Client: The target is a MIR domain-containing protein: MGEQDQRVFAHADLPAVNDKLSITLRLKIHKLSHWPIIFHKGTEFSSIRTPILQLVSNKSALHARFSGNWNSNVGIDVPDDGLLLNKWYHIAYTISDPEKRLDLYLDGEWIGFYGISNVKVQKVVFNDGPLHIGRSENNLGINGEISNFRYFNWRLSPEEVIEDYFNESQKKPIVYGSKITLAHVSTGRYLSTKGIKYDLGRDDQHYMVICGGQEIDLKNDVWTIIGANGESIKEGDPVSLNNIIGFKHQATGCYLNSHGTSYERATPITKQQQVTMCSDRDSNNDWVIRRYNSTTSYDIGHLMNGDIISLFHIKTNKPALYSNAILLGDGSQEVSCYGDGSDKNNKWRIELIN

The starting minibinder is: GDDDDDDVKRQKGWNLGAGTVELTYNEKTKELEVVLNLKADASERDVRRIRRQARRLADDFLREDVDDDDDDIRIRWIQLRDSDDDN

In silico complex, binder last:
């Protein structure tokens, strides 16, 4: 961490603000304390505090505030202790009089807002006081670290917040259009294909999806992240956790797929729900992606390189992608949909291919 | 168009992962509207968790952001769920 000359900025040294501003920063909290200040613009002689960000006393919950002409201290608190101690987070704070709202983001994901509802008379009040950035053990400061603090004289869009987050993240994001692998955590084997078809009694071709080897096969183990069937997405956009997405097999252009189980349509050994890849684009290609073992505070965010996840097949009532050490006759590992995502065999590591 | 400026309202909202919670309080009517908008894939466990969080958020909002005595405040609960696209 560099020198703390960013701890106080005179008003004249900041971009000129008319009616909106944004702040982004990285934050690591070492120890809880009493109403610690992360940043505050204003003087000790005025109650005008636009903008101000604190933690709730003795909690790691964000306390985002501003001053209006009706009340010098309004805003929003994040409802739970979502921030872990000694972990870096990216925070964005936006306040806009024209849009009449304060918005708060954590690691690129929108987490809450305060709306100014009496737009006729209620206005955001800005000030010409200095900007203070907290980094001390005193009553006004955070016990932690702040880095990459940025002050903008406009309201960052959600896209601009995400761009700022990705530029500051130490982990690489996984975005729509990313080429990835899926490794079964318990066995180290990669989700793949062996070019063998399930016989479904129709002309449509459904290739068997299996786990192959413990070393990446660049021909058969690479999948591209796509949107849900019928959804318009922009390549390069981040993938939010809990979204519905699809997977396109890079070598064949086929989609990761599943369908209802019958005695005729079951996996060869365990007789569970088949996982296939096929050329048909429909809602049977749709999967919900969640971070494994995440709490509510960890479910807010974006998919990142190396995440441990579970995939749920939405059309068949959300059974999770599953595998275990059961081998087929050719030595590949059987893959199915089975369970509710809580089984250790529902764990997959998603990683970017360079 | 904000022609309802005489009806002072206060709003807050949160993204809780599997859904959002939005609070709207109308000072004229003394009504707190709580809207839960659940993602299509929210599990029953997620729904129960978000409903508990929403109750806590509503209680905190009434305590901290509303100056009225709370014996005449009406609370209206609205739970929505995004539909699956099934094409």
């Amino acid at each position: 961490m560099g020198e703390q000359d960013q701890r106080v900025f005179a008003h004249a040294d900041l971009p000129a603000v008319n009616d909106k501003l944004s702040i982004t920063l990285r934050l690591k909290i070492h120890k809880l304390s009493h109403w610690p200040i992360i940043f505050h613009k204003g003087t000790e002689f005025s109650s005008i505090r636009t903008p101000i960000l604190q933690l709730v006393s003795n909690k790691s919950a964000l306390h985002a505030r501003f001053s209006g002409n009706w009340n010098s201290n309004v805003g929003i608190d994040v409802p739970d202790d979502g921030l872990l101690l000694n972990k870096w987070y990216h925070i964005a704070y936006t306040i806009s009089d024209p849009e009449k709202r304060l918005d708060l983001y954590l690691d690129g994901e929108w987490i809450g807002f305060y709306g100014i509802s009496n737009v006729k008379v209620q206005k955001v009040v800005f000030n010409d006081g200095p900007l203070h950035i907290g980094r001390s053990e005193n009553n006004l400061g955070i016990n932690g670290e702040i880095s990459n603090f940025r002050y903008f004289n406009w309201r960052l869009s959600p896209e601009e917040v995400i761009e700022d987050y990705f530029n500051e993240s130490q982990k690489k994001p996984i975005v729509y259009g990313s080429k990835i692998t899926l490794a079964h955590v318990s066995t180290g084997r990669y989700l793949s294909t062996k070019g063998i078809k399930y016989d479904l009694g129709r002309d449509d071709q459904h290739y068997m999806v299996i786990c192959g080897g413990q070393e990446i096969d660049l021909k058969n183990d690479v999948w591209t992240i796509i949107g849900a069937n019928g959804e318009s997405i922009k390549e390069g956009d981040p993938v939010s956790l809990n979204n519905i997405i699809g997977f396109k097999h890079q070598a064949t252009g086929c989609y990761l797929n599943s369908h209802g189980t019958s005695y005729e349509r079951a996996t060869p050994i365990t007789k569970q729900q088949q996982v296939t890849m096929c050329s048909d684009r429909d809602s049977n290609n749709d999967w919900v992606i969640r971070r494994y073992n995440s709490t509510t505070s960890y479910d807010i965010g974006h998919l990142m390189n190396g995440d441990i996840i579970s995939l749920f097949h939405i059309k068949t009532n959300k059974p999770a992608l599953y595998s275990n050490a059961i081998l087929l006759g050719d030595g590949s590992q059987e893959v199915s949909c089975y369970g509710d995502g809580s089984d250790k065999n529902n764990k997959w590591r998603i990683e970017l291919i360079n | 168009g904000d022609d309802d400026d005489d009806d002072v309202k206060r709003q807050k909202g949160w993204n809780l992962g599997a859904g959002t919670v939005e609070l709207t309080y109308n000072e004229k009517t003394k009504e707190l509207e709580v809207v839960l908008n659940l993602k299509a894939d929210a599990s029953e466990r997620d729904v129960r968790r978000i409903r508990r969080q929403a109750r806590r958020l509503a209680d905190d909002f009434l305590r901290e952001d509303v100056d009225d005595d709370d014996d005449d405040i009406r609370i209206r609960w609205i739970q929505l769920r995004d539909s699956d696209d099934d094409n």

Consultant: Every structure and effect on binding discussed here is a computed prediction, not a measurement.

Client: The first trial is D6→E/K9→R/N15→I/R49→Q. Binder K9's backbone bonds to target S117, and N15 hydrogen-bonds with target E109, W110 and I111. Could this cost the binder some grip?

Consultant: Yes, the predicted grip loosens sharply, and the parent sequence stays. No reliable binding arrangement emerges. Isoleucine cannot make N15's side-chain hydrogen bonds, which may matter, though four mutations share the suspicion.

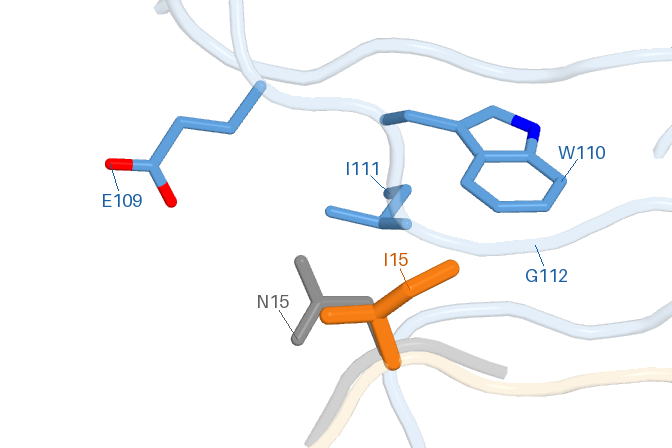
N15→I beside target E109, W110 and I111, with the old side chain gray, the new one orange and target residues blue. Only one of the repeated predictions is pictured each time, with dashes for its possible hydrogen bonds; the text counts only contacts that most of the models share.

Client: Binder D5 grazes target N118, while Q11 rests on target F113 and pairs backbones with G115. How does D5→W/Q11→R alter recognition?

Consultant: Predicted recognition is essentially unchanged, so neither is kept. The binder shifts, and W5 finds no lasting partner. R11 approaches the like-charged target R101 but retains glutamine's contacts, which may explain the tolerance.

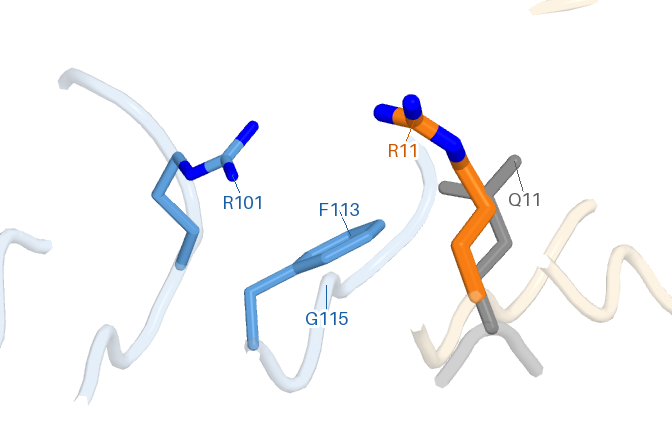
Q11→R with target R101, F113 and G115.

Client: Explain whether K12→Y/D41→S/D46→E/D85→K gains or loses affinity. Of these, only K12 engages the target, bonding to its G75 backbone and lying against Y114, near R65.

Consultant: It loses predicted affinity and is dropped. S41 reaches target N242, V288, R290 and K318, E46 forms a salt bridge with target R290, and K85 meets target N229. But Y12 gives up the bond to target G75, a loss that may outweigh those additions.

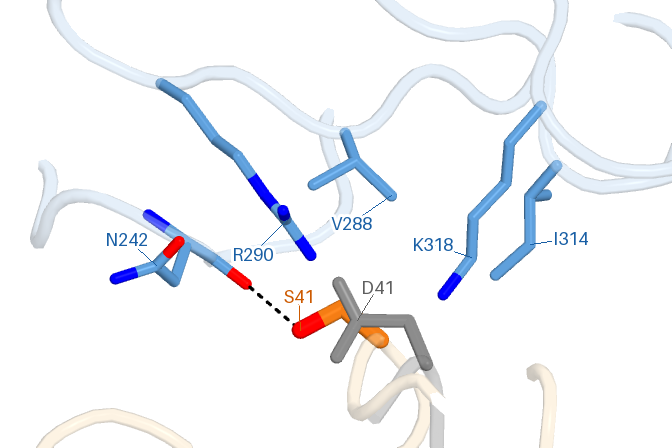
D41→S with target N242, V288, R290 and K318.

Client: Binder D41 has no stable partner, and Q53 hydrogen-bonds to target D80. Would D41→N/Q53→I compromise the hold?

Consultant: Unlikely; the modelled hold tightens, and this becomes the parent sequence. In a loop, N41 bonds to target N242 and K318 and touches V288. On the helix, I53 settles against target P79, whose nonpolar ring plausibly suits it. Either mutation could be responsible.

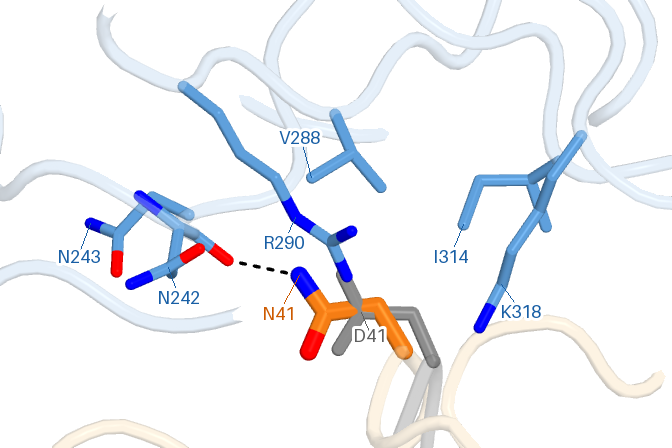
D41→N with target N242, V288 and K318.

Client: Binder R10 contacts target W70 and Y114, Q11 meets target F113 and G115, W14 lies on target I76 and P79, and L16 skims target P79 and Y298. Suppose R10→F/Q11→W/W14→Y/L16→M were present. Would the binder be poorer?

Consultant: Yes, it is predicted to be far poorer, and the parent sequence stands. F10 loses target W70 and the hydrogen bond to Y114, and binder K9 unpairs from target S117. W11 and Y14 retain their partners, while M16 has none. Perhaps the adjacent new rings unsettle the binder's first strand.

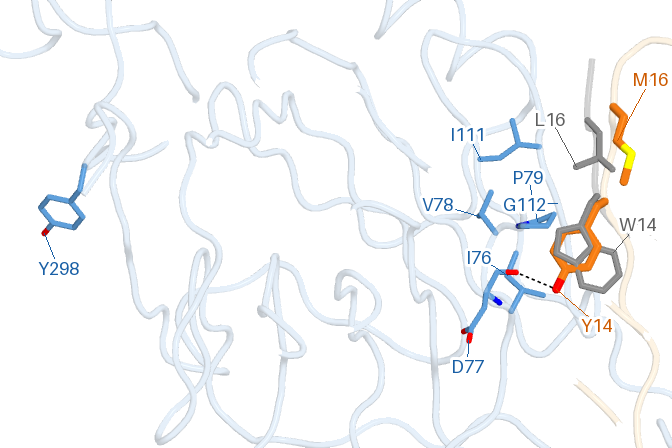
W14→Y/L16→M with target I76, D77, P79 and Y298.

Client: Binder K12 contacts target G75 and Y114, and G13 pairs backbones with target F113. Could K12→I/G13→L cost some grip?

Consultant: Yes, the computed grip loosens greatly, so both are discarded. The binder can no longer be placed with confidence. Leucine may not fit where glycine meets the target strand, and isoleucine cannot supply lysine's hydrogen bond.

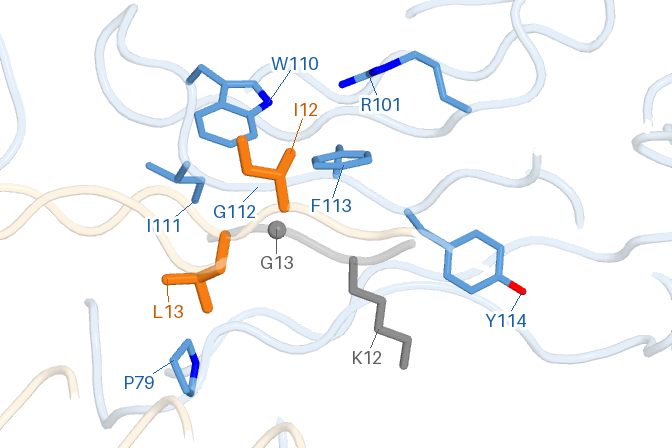
K12→I/G13→L laid onto the earlier design's pose, with target I111, F113 and Y114.

Client: How does V8→L/N15→E alter recognition? Binder V8 brushes target S117 and Q122, while N15 nestles against target W110 and I111, bonding to both backbones.

Consultant: Predicted recognition worsens greatly, and the parent sequence stays. L8 makes little contact. E15 loses the bond to target W110, and binder N41 disengages. Glutamate cannot donate a hydrogen bond as asparagine does, and nearby target E109 may repel it.

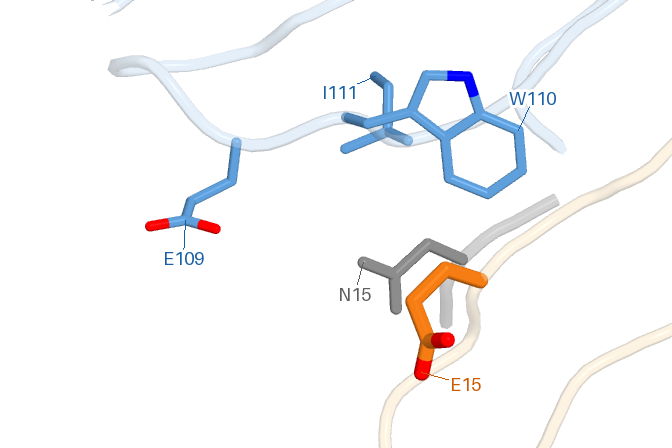
N15→E with target E109, W110 and I111.

Client: Explain whether D7→Y/V8→L/W14→F/A58→G gains or loses affinity. Binder D7 and V8 only skim the target around S117, W14 covers target I76 and P79 and bonds to D77's backbone, and binder A58 has no partner.

Consultant: It gains predicted affinity and becomes the parent sequence. Y7's backbone bonds to target N118, L8 reaches target I116 and Q122, and F14 still covers target I76 and P79 without the hydrogen bond. A better-seated loop may explain the gain. V8→L's presence here also points to N15→E as the previous trial's problem.

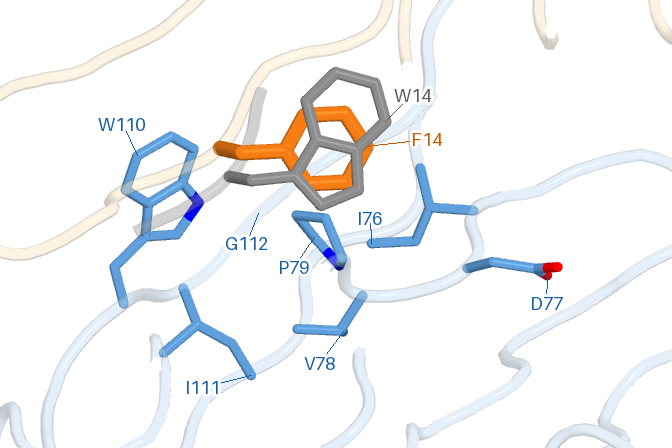
W14→F with target I76, D77 and P79.

Client: Would L8→P/K12→R/F14→Y/R56→E compromise the hold? Binder L8 and F14 sit as you describe, K12 contacts target G75, I76 and Y114, and R56 grazes target P79 and D80.

Consultant: Yes, the expected hold is much weaker, so none is kept. R12 and Y14 preserve their contacts, but P8 moves to target V119 and Y7 loses its bond to target N118. Proline's rigid backbone may distort the loop.

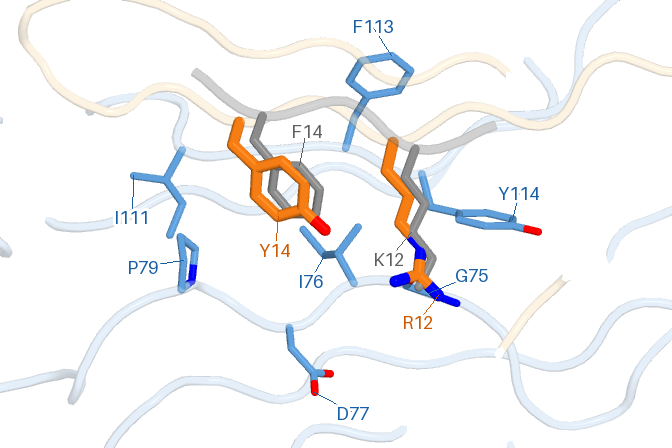
K12→R/F14→Y with target G75, I76, P79 and Y114.

Client: Suppose Y7→N/R10→L/G13→I/R56→N were present. In order, these residues meet target N118, I116, F113 and, faintly, P79 and D80. Would the binder be poorer?

Consultant: Yes, far poorer by prediction, and the parent sequence remains. No dependable pose appears. Both trials replacing G13 end this way, suggesting that a bulky side chain there obstructs strand pairing, although neither isolates it.

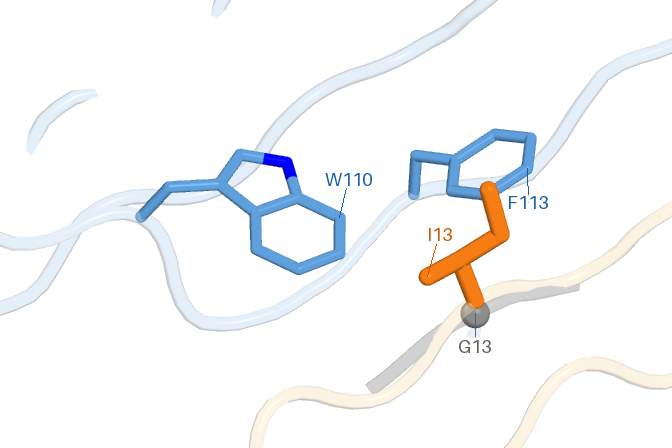
G13→I laid onto the earlier design's pose, with target W110 and F113.

Client: Binder R49 forms a salt bridge with target D80, which binder R56 touches lightly. Could R49→K/R56→D cost some grip?

Consultant: No, the predicted grip stays about as before, and the parent sequence is retained. K49 merely brushes target D81, and D56 has no lasting contact, so the salt bridge seems dispensable.

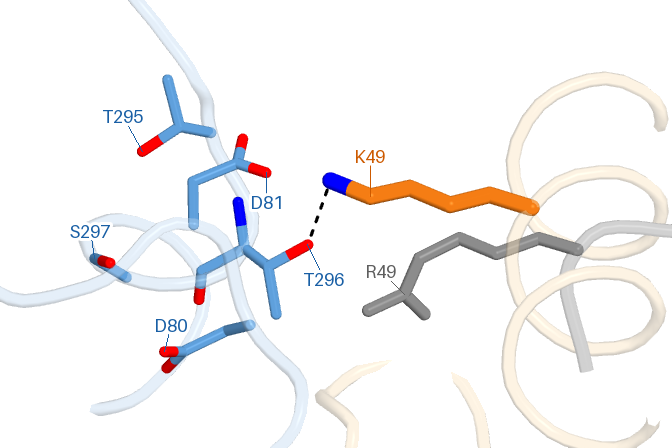
R49→K with target D80, D81 and S297.

Client: How does D5→E/R10→V/F61→M/L80→R alter recognition? Binder D5 grazes target N118, R10 leans on target I116, and the other two have no steady target partner.

Consultant: Predicted recognition improves, making this the parent sequence. V10 rests on target Y114, while the other new residues make no lasting contact. Y7 now lies against target N118, and K12 is no longer close to the like-charged target R65. Valine's preference for strands may help, but its contribution is not isolated.

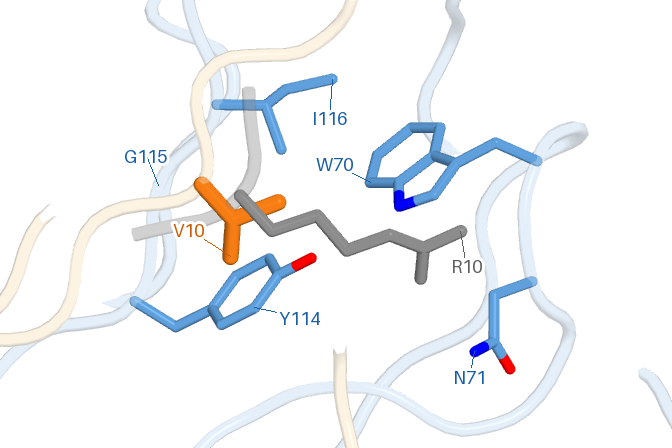
R10→V with target W70, Y114 and I116.

Client: Explain whether D6→K/N41→D/S43→T/R74→P gains or loses affinity. Binder D6 skims target V121 and Q122, N41 bonds to target N242 and K318, S43 brushes target K318, and binder R74 has no partner.

Consultant: Neither; computed affinity is roughly conserved, and the parent sequence stays. None of the new residues engages the target steadily. N41's bonds therefore look expendable, hinting that Q53→I mattered more in their shared trial.

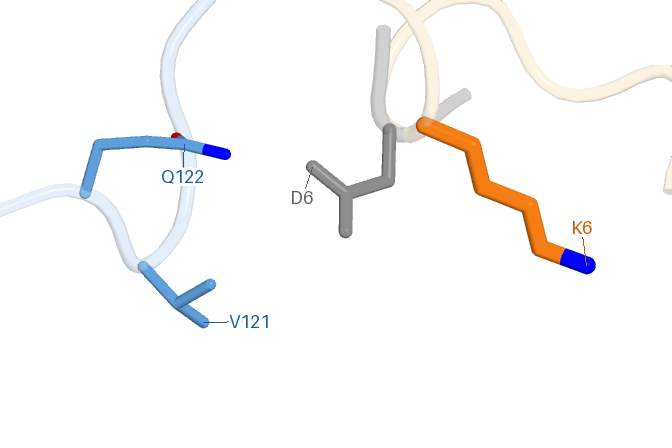
D6→K with target V121 and Q122.

Client: Which design comes out best, and what does this target want?

Consultant: The best carries D5→E/D7→Y/V8→L/R10→V/W14→F/D41→N/Q53→I/A58→G/F61→M/L80→R and is predicted to bind far better than the start, with a confidently modelled interface: GDDDEDYLKVQKGFNLGAGTVELTYNEKTKELEVVLNLKANASERDVRRIRRIARRLGDDMLREDVDDDDDDIRIRWIQRRDSDDDN

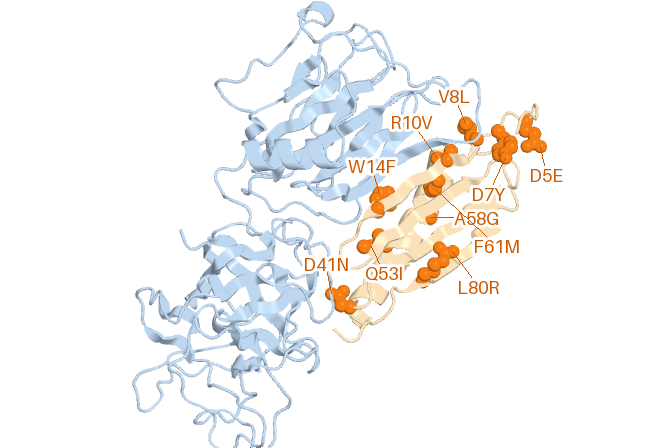
The whole final complex, target pale blue and binder pale orange, with side chains that differ from the start as orange spheres.

Consultant: The predictions favor a binder strand whose residues 9, 11, 13 and 15 pair backbones with target S117, G115, F113 and I111. Along it, they favor tiny G13, hydrogen-bond donors K12 and N15, and nonpolar V10 and F14, the latter over target I76 and P79. Binder Y7 and L8 provide larger side chains for target N118, I116 and Q122, while the helix's nonpolar I53 and L57 cover target P79. Polar contacts from binder positions 41 and 49 appear optional.

Because mutations came in groups, the cautions are inferences: in the binder, avoid bulk at 13, hydrophobic or acidic replacements at 15, losing the hydrogen bond at 12, and proline at 8.